Nanobody mutations against a bacterial Roadblock/LAMTOR2 domain-containing protein

Target sequence: MAKLDQLIREIQTELGADFLYMEVVGSDGLSIAGANLTSLDVAAVAARLTMVVKLAGKVADKLNLGEVEENLITVDKGYSLMHELGDGSYFVVLGLARDAALGVARMLMKDYSEQLWDAIPR

Starting nanobody, numbered sequentially along the chain: EVQLVESGGGLVQAGESLRLSCAASGSTSPIKRAGWYRQPPGKQREGVAAIKSNGSTHYAESVKGRFAISKANAKNTVYLQMNSLRPEDTAVYYCKVMIDNDYYWGQGTQVTVSS

Computed backbone of the complex, before any changes:
């Protein structure tokens, strides 16, 4: 838990004002660790977004599109970026401000994905 | 009902190799993704290796270059080849597989590496 919290804080620092929230979530919808600068119940949001991640996987499989690498929901108030970790049984939900540079966020998810997966307490 | 059977564990000397197997039964659908996890004595379970349906792999830093994950689709089986074993690799090893977009855990197999 302490290592995972440290990695989340590093990502938060790198994103600065673009960072709204981050949650590491199991495929069962249960939150493991996170940081939240909003009034949202991010654990509840992450649980619901687990259904989105699962459905995207089913669609990609049914249509033979290959492995899903990310899901992105763009709304008026920002982005929700979902990035799978390791074997895909865990994923990150990263909430970003509407004017965020998605390229930086995507780079951070790639750069940190191995460390995040390794740090999940199991 | 999906059932996983891990095998291939045991007691070996440092420097030797083992191959773990994880076979799925009770399912008509193939394993699409898999991971190996281990729980060392007195420690939390940790990730070891992962493989996705496109063949991409991930390894924990402590096992890179020594361990290799693979899957045999025809046998609905996942493997972990463990080379150059060290005493710190001693743990109960668990497979975790994705079938039909759901994840299932194996029961675990003991690997003990003596110096």
């Amino acid at each position: 838990m302490a290592k995972l919290d440290q990695l989340i804080r590093e990502i938060q620092t790198e994103l600065g004002a673009d960072f709204l929230y981050m949650e590491v979530v199991g495929s069962d919808g249960l939150s493991i660790a996170g940081a939240n600068l909003t009034s949202l119940d991010v654990a509840a949001v992450a649980a619901r977004l687990t259904m989105v991640v699962k459905l995207a996987g089913k669609v990609a499989d049914k249509l033979n599109l290959g492995e899903v690498e990310e899901n992105l929901i763009t709304v008026d108030k920002g982005y929700s970026l979902m990035h799978e970790l390791g074997d895909g049984s865990y994923f990150v939900v990263l909430g970003l401000a509407r004017d965020a540079a998605l390229g930086v966020a995507r780079m951070l998810m790639k750069d940190y994905s191995e460390q995040l997966w390794d740090a999940i307490p199991r | 009902e999906v059932q996983l059977v891990e095998s291939g564990g045991g007691l070996v000397q440092a420097g030797e190799s083992l191959r773990l197997s994880c076979a799925a039964s009770g399912s008509t659908s193939p394993i699409k993704r898999a991971g190996w996890y281990r729980q060392p004595p007195g420690k939390q379970r940790e990730g070891v290796a992962a493989i996705k349906s496109n063949g991409s792999t991930h390894y924990a830093e402590s096992v890179k270059g020594r361990f290799a994950i693979s899957k045999a689709n025809a046998k609905n089986t996942v493997y972990l080849q463990m080379n150059s074993l060290r005493p710190e690799d001693t743990a109960v090893y668990y497979c975790k597989v994705m079938i039909d977009n759901d994840y299932y855990w194996g029961q675990g197999t003991q690997v003990t590496v003596s110096s």

None of these nanobodies has been made or assayed, so every structure and binding effect is a computed prediction.

Candidate 1. Arg33→Phe, in CDR1, makes the modelled interaction much weaker. The parent's arginine forms salt bridges with target Glu67 and Glu84, whereas the mutant cannot be placed reliably on the target. An uncharged ring is probably a poor partner for these carboxylates.

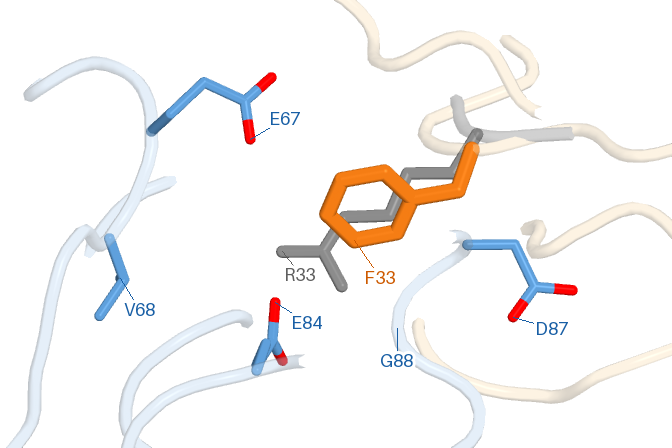
Arg33→Phe near target Glu67, Glu84 and Asp87, with the old side chain gray, the new one orange and target residues blue. Only one of the repeated predictions is pictured each time, with dashes for its possible hydrogen bonds; the text counts only contacts that most of the models share.

Candidate 2. With Tyr103→Glu in CDR3, predicted affinity is far lower. Tyrosine lies against target Ser27, Gly88 and Ser89 and hydrogen bonds to the backbone from Asp87 to Ser89. Glutamate yields no dependable model of the complex, perhaps because it removes the ring and brings negative charge close to Asp87.

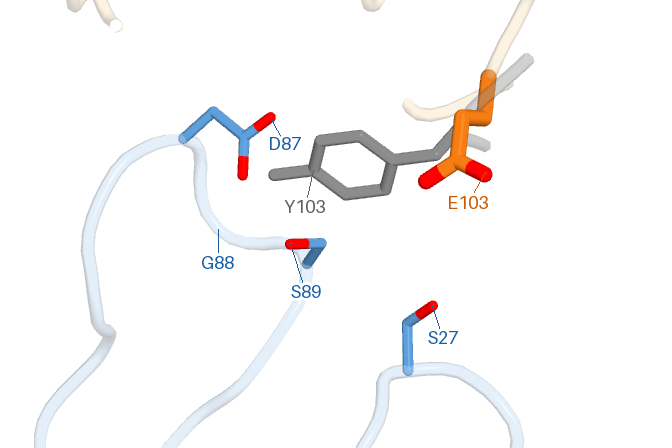
Tyr103→Glu beside target Ser27, Asp87, Gly88 and Ser89.

Candidate 3. The CDR2 mutation Asn54→Tyr weakens the modelled interaction. Asparagine rests against target Glu67; tyrosine keeps that contact and also reaches Gly66. The added contact does not help, and the reason for the decline is unclear.

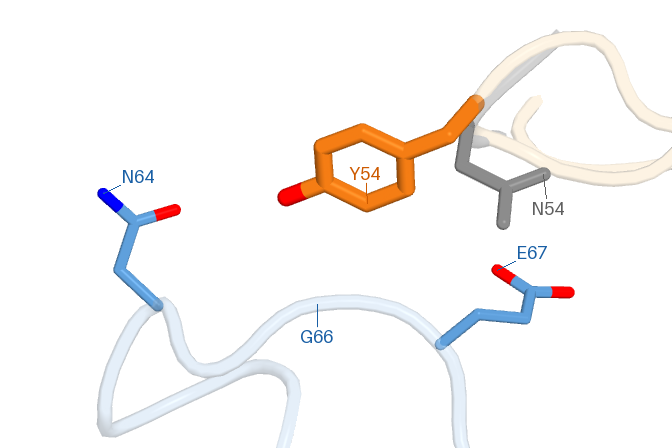
Asn54→Tyr beside target Gly66 and Glu67.

Candidate 4. Gly35→Leu, in CDR1, lowers predicted affinity sharply. Glycine only grazes target Asp87, and with leucine the binding arrangement becomes uncertain. There may be no room for a bulky side chain here.

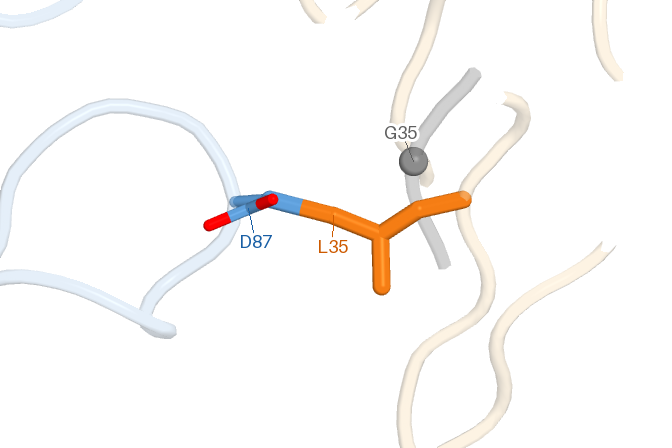
Gly35→Leu near target Asp87.

Candidate 5. For His58→Phe in CDR2, the modelled interaction gets stronger. Histidine contacts target Glu114 and Trp117 and hydrogen bonds to Asp118, while phenylalanine sits against Gly86 instead. Binder Tyr59 gains a backbone hydrogen bond to target Glu114, and binder Lys96 loses its packing with target Ser89. A nonpolar ring may seat this strand more favorably. This candidate becomes the parent.

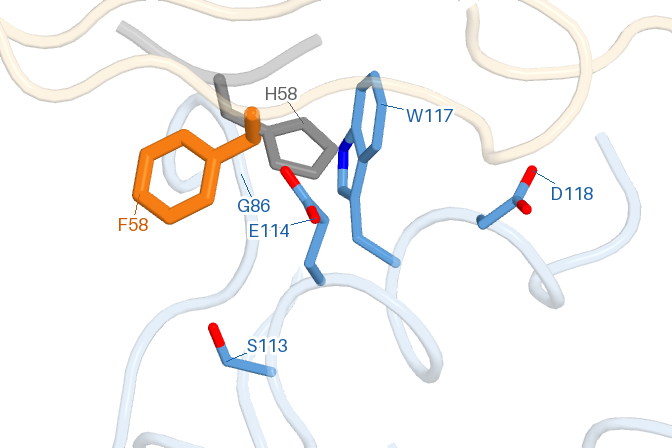
His58→Phe among target Gly86, Glu114, Trp117 and Asp118.

Candidate 6. Tyr103→Phe, in CDR3, raises predicted affinity. The hydrogen bonds to the target's Asp87–Ser89 backbone disappear, but the ring now touches Ser27 and Asp87 as well as Gly88 and Ser89. Binder Asp102 gains a salt bridge to target Lys54, while binder Lys52 loses its bridge to target Glu84. Together with the glutamate result, this suggests that the ring matters and the hydroxyl is dispensable. Phe103 joins Phe58 in the parent.

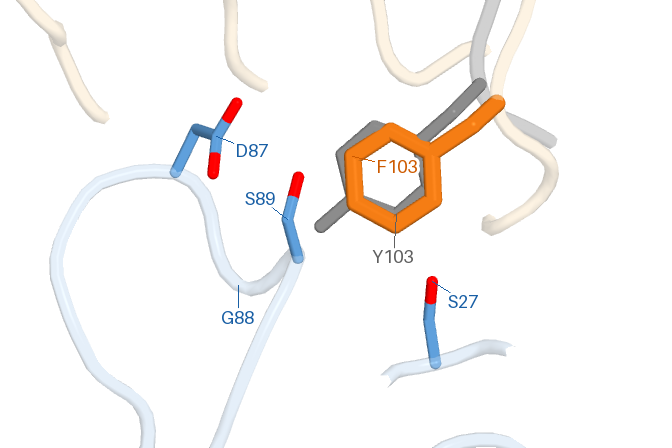
Tyr103→Phe against target Ser27, Asp87, Gly88 and Ser89.

Candidate 7. After Lys32→Val in CDR1, predicted affinity is much lower. Lysine lies along target Asp61 and forms a salt bridge with it; valine makes no lasting contact. Binder Asn101 and Asp102 also lose their bonds to target Asp61 and Lys54, respectively. Although binder Lys52 regains its bridge to target Glu84, that apparently cannot replace the lost hold on this helix.

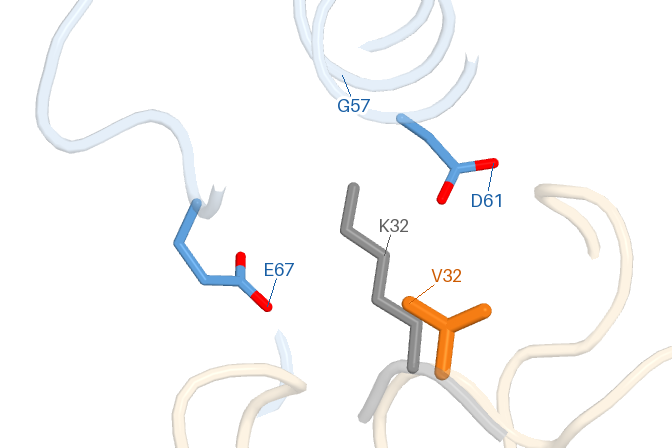
Lys32→Val near target Gly57, Asp61 and Glu67.

Candidate 8. The modelled interaction gets weaker with Asn101→Ser in CDR3. Asparagine touches target Lys54, Gly57 and Lys58 and hydrogen bonds to Asp61. Serine keeps only the Lys58 contact, so it seems too short to span this stretch of helix.

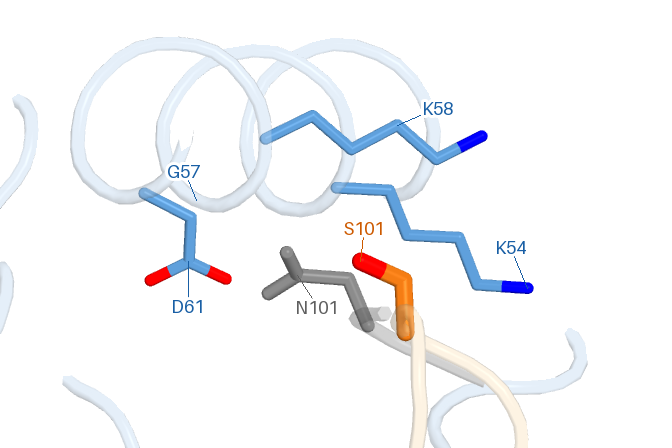
Asn101→Ser facing target Lys54, Gly57, Lys58 and Asp61.

Candidate 9. Lys52→Arg, in CDR2, strengthens the modelled interaction. In the parent, lysine simply rests against target Glu67. Arginine keeps this contact and adds hydrogen bonds to the backbone of Glu84 and Gly86, though binder Phe58 loses touch with target Glu114. The broad guanidinium group, which can donate hydrogen bonds in several directions, likely accounts for the gain. Arg52 is carried into the parent.

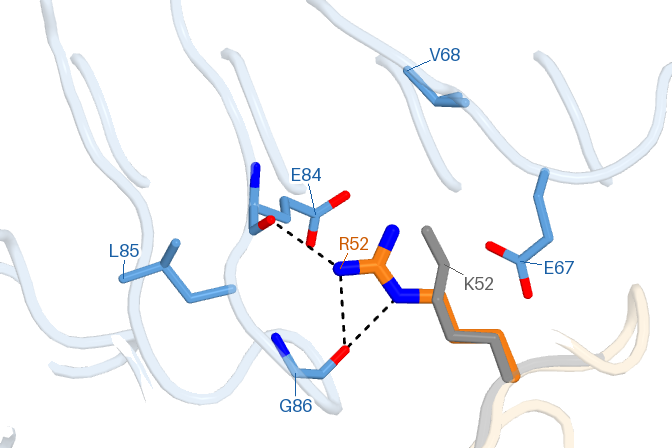
Lys52→Arg near target Glu67, Glu84 and Gly86.

Candidate 10. With Arg52→Ser at the same CDR2 position, predicted affinity is lower. Serine loses the backbone hydrogen bonds to target Glu84 and Gly86 and only brushes Glu67. Binder Arg33 picks up the bond to Gly86, but this does not appear to make up for the missing reach and charge.

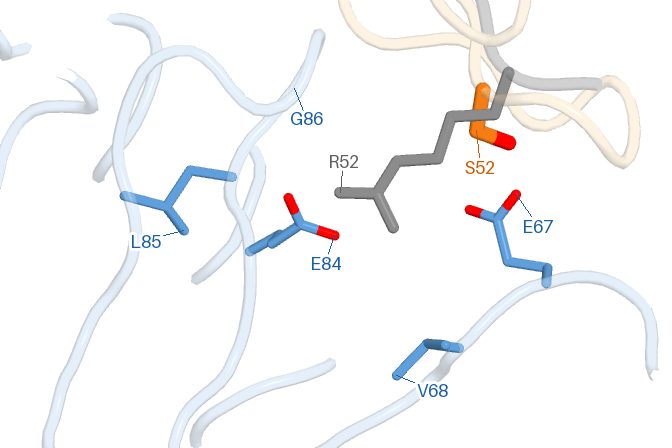
Arg52→Ser near target Glu67, Glu84 and Gly86.

Candidate 11. Lys96→Ile, in CDR3, gives a weaker modelled interaction. Lysine hydrogen bonds to target Ser89, whereas isoleucine hardly reaches Ser89 or Asp87. Binder Tyr37 gains contacts with target Asp87 and Trp117, yet the long, polar side chain still seems the better match for this loop.

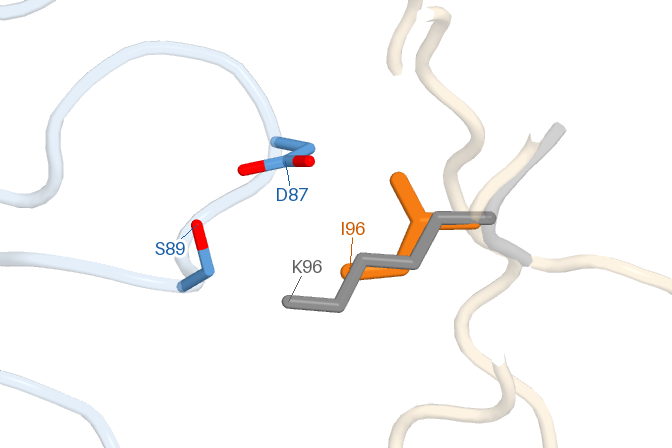
Lys96→Ile near target Asp87 and Ser89.

Candidate 12. Predicted affinity falls with Met98→Ile in CDR3. Both side chains make only marginal contact with target Asp87, and the losses appear elsewhere: binder Tyr37, Asn101 and Asp102 give up their bonds to target Ser89, Asp61 and Lys54, respectively. The β-branched isoleucine may alter how CDR3 is held.

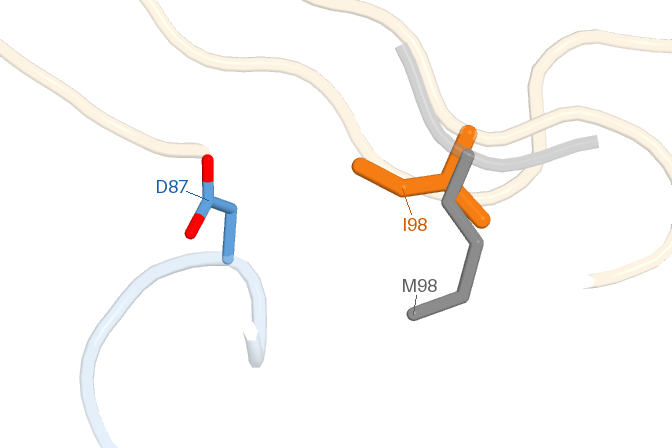
Met98→Ile near target Asp87.

Candidate 13. Arg33→Tyr, in CDR1, leaves the modelled interaction weaker. Hydrogen bonds replace the salt bridges to target Glu67 and Glu84, and the ring contacts Glu67, Asp87 and Gly88. Binder Arg52 now bridges to target Glu67, while binder Tyr37 and Asn101 lose hydrogen bonds. The hydroxyl may explain why the penalty is smaller than phenylalanine's on the earlier parent, but it seems only a partial substitute for positive charge.

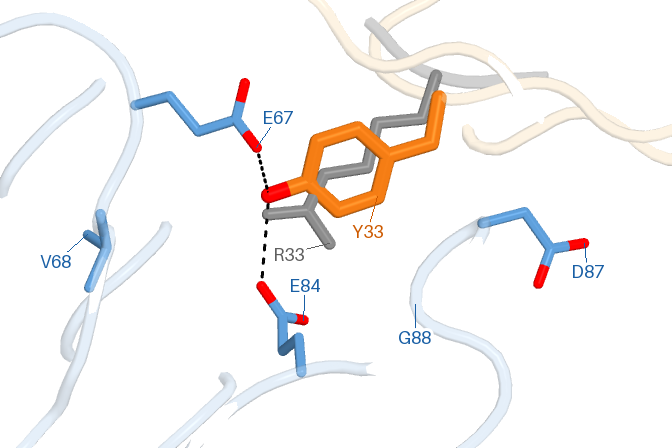
Arg33→Tyr among target Glu67, Glu84, Asp87 and Gly88.

Candidate 14. For Arg52→Val in CDR2, predicted affinity drops steeply. Valine still touches target Glu67, but its side chain cannot hydrogen bond to the Glu84 and Gly86 backbone. Serine loses the same bonds at less cost, so valine's branched, nonpolar shape may be an added liability at this acidic site.

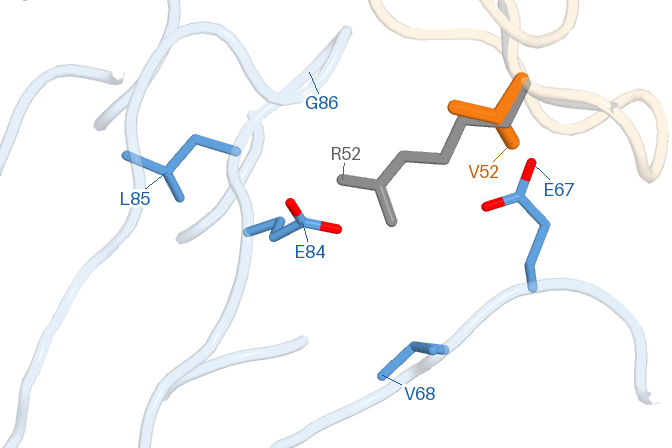
Arg52→Val near target Glu67, Glu84 and Gly86.

Candidate 15. Lys32→Phe, in CDR1, lowers predicted affinity. The salt bridge to target Asp61 is gone, and the ring lies against Glu67 instead. Binder Asp102 again loses its bridge to target Lys54. Keeping some contact may be why phenylalanine costs less than valine did, but both results point to a need for positive charge.

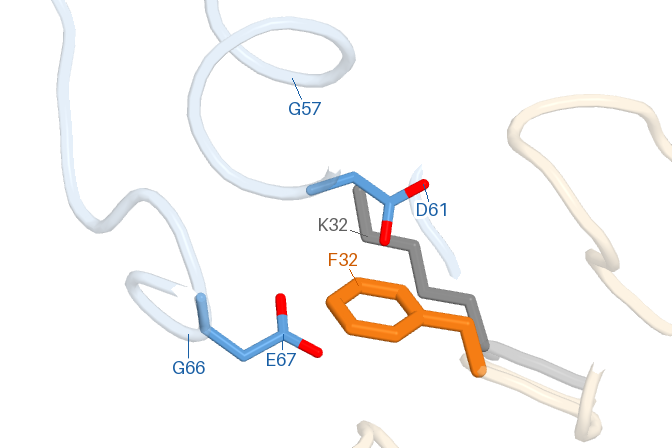
Lys32→Phe near target Asp61, Gly66 and Glu67.

Candidate 16. The modelled interaction becomes far weaker with Arg33→Leu in CDR1. Leucine retains the contact with target Asp87 but loses the salt bridges to Glu67 and Glu84. Binder Arg52 takes over these bridges while losing its bond to the Glu84 backbone, and binder Asn101 and Asp102 lose their bonds to the target helix. One arginine apparently cannot serve both roles.

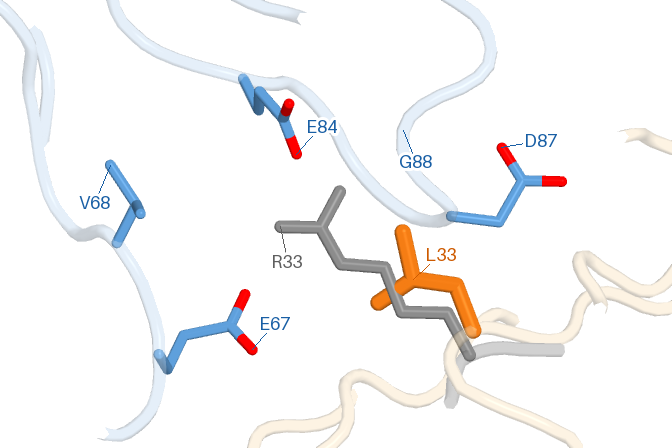
Arg33→Leu among target Glu67, Glu84 and Asp87.

Candidate 17. Ser53→Asn, in CDR2, leaves predicted affinity about the same. The backbone hydrogen bond to target Glu67 persists, while serine's side-chain hydrogen bond gives way to simple contact. The backbone may be what matters most here. The parent keeps Ser53.

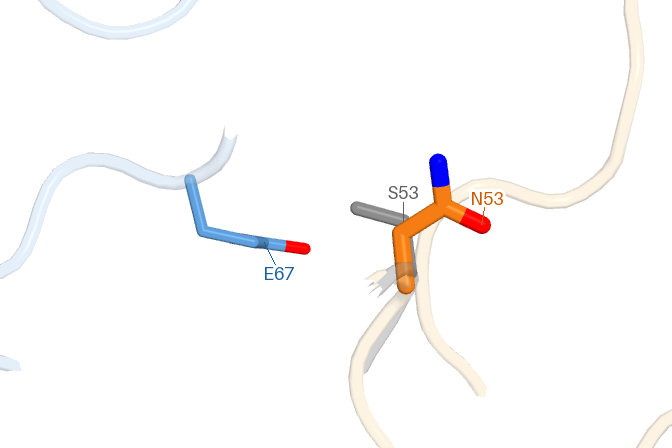
Ser53→Asn beside target Glu67.

The best design is candidate 9, which combines His58→Phe, Tyr103→Phe and Lys52→Arg. Its predicted affinity is far higher than the starting nanobody's, and its interface is modelled with confidence.

Final sequence: EVQLVESGGGLVQAGESLRLSCAASGSTSPIKRAGWYRQPPGKQREGVAAIRSNGSTFYAESVKGRFAISKANAKNTVYLQMNSLRPEDTAVYYCKVMIDNDFYWGQGTQVTVSS

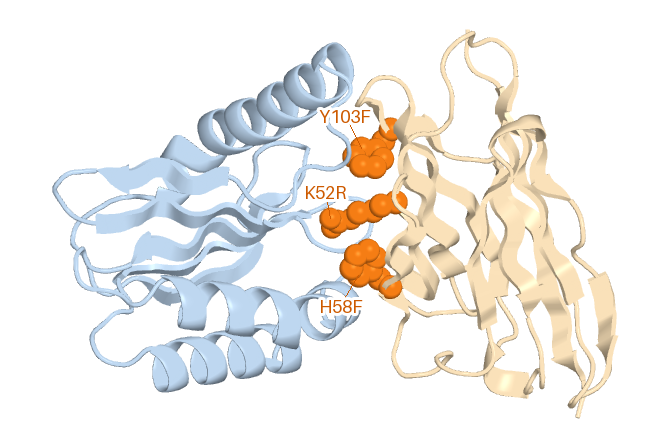
The whole final complex, with the target pale blue, the binder pale orange and side chains that differ from the start as orange spheres.

Against this target, the predictions favor long, positively charged side chains facing the acidic residues. Binder Arg33 pairs with target Glu67 and Glu84, binder Lys32 pairs with target Asp61, and binder Arg52 reaches the backbone of target Glu84 and Gly86. Every uncharged replacement tried at these positions lowers predicted affinity, with the wholly aliphatic ones among the most costly.

Along the target's Gly86–Ser89 loop, the models prefer phenylalanine at binder positions 58 and 103, even at the expense of hydrogen bonds. Polar reach is favored at binder Lys96, toward target Ser89, and at binder Asn101, toward target Asp61. Binder Tyr37, Lys64 and Asp102 also make polar contacts with the target, though mutations there were not tried.

The predictions argue against glutamate at binder position 103, tyrosine at 54 and serine at 101. They also favor keeping binder Gly35 and Met98, where leucine and isoleucine, respectively, weaken the modelled interaction even though the original residues scarcely meet the target.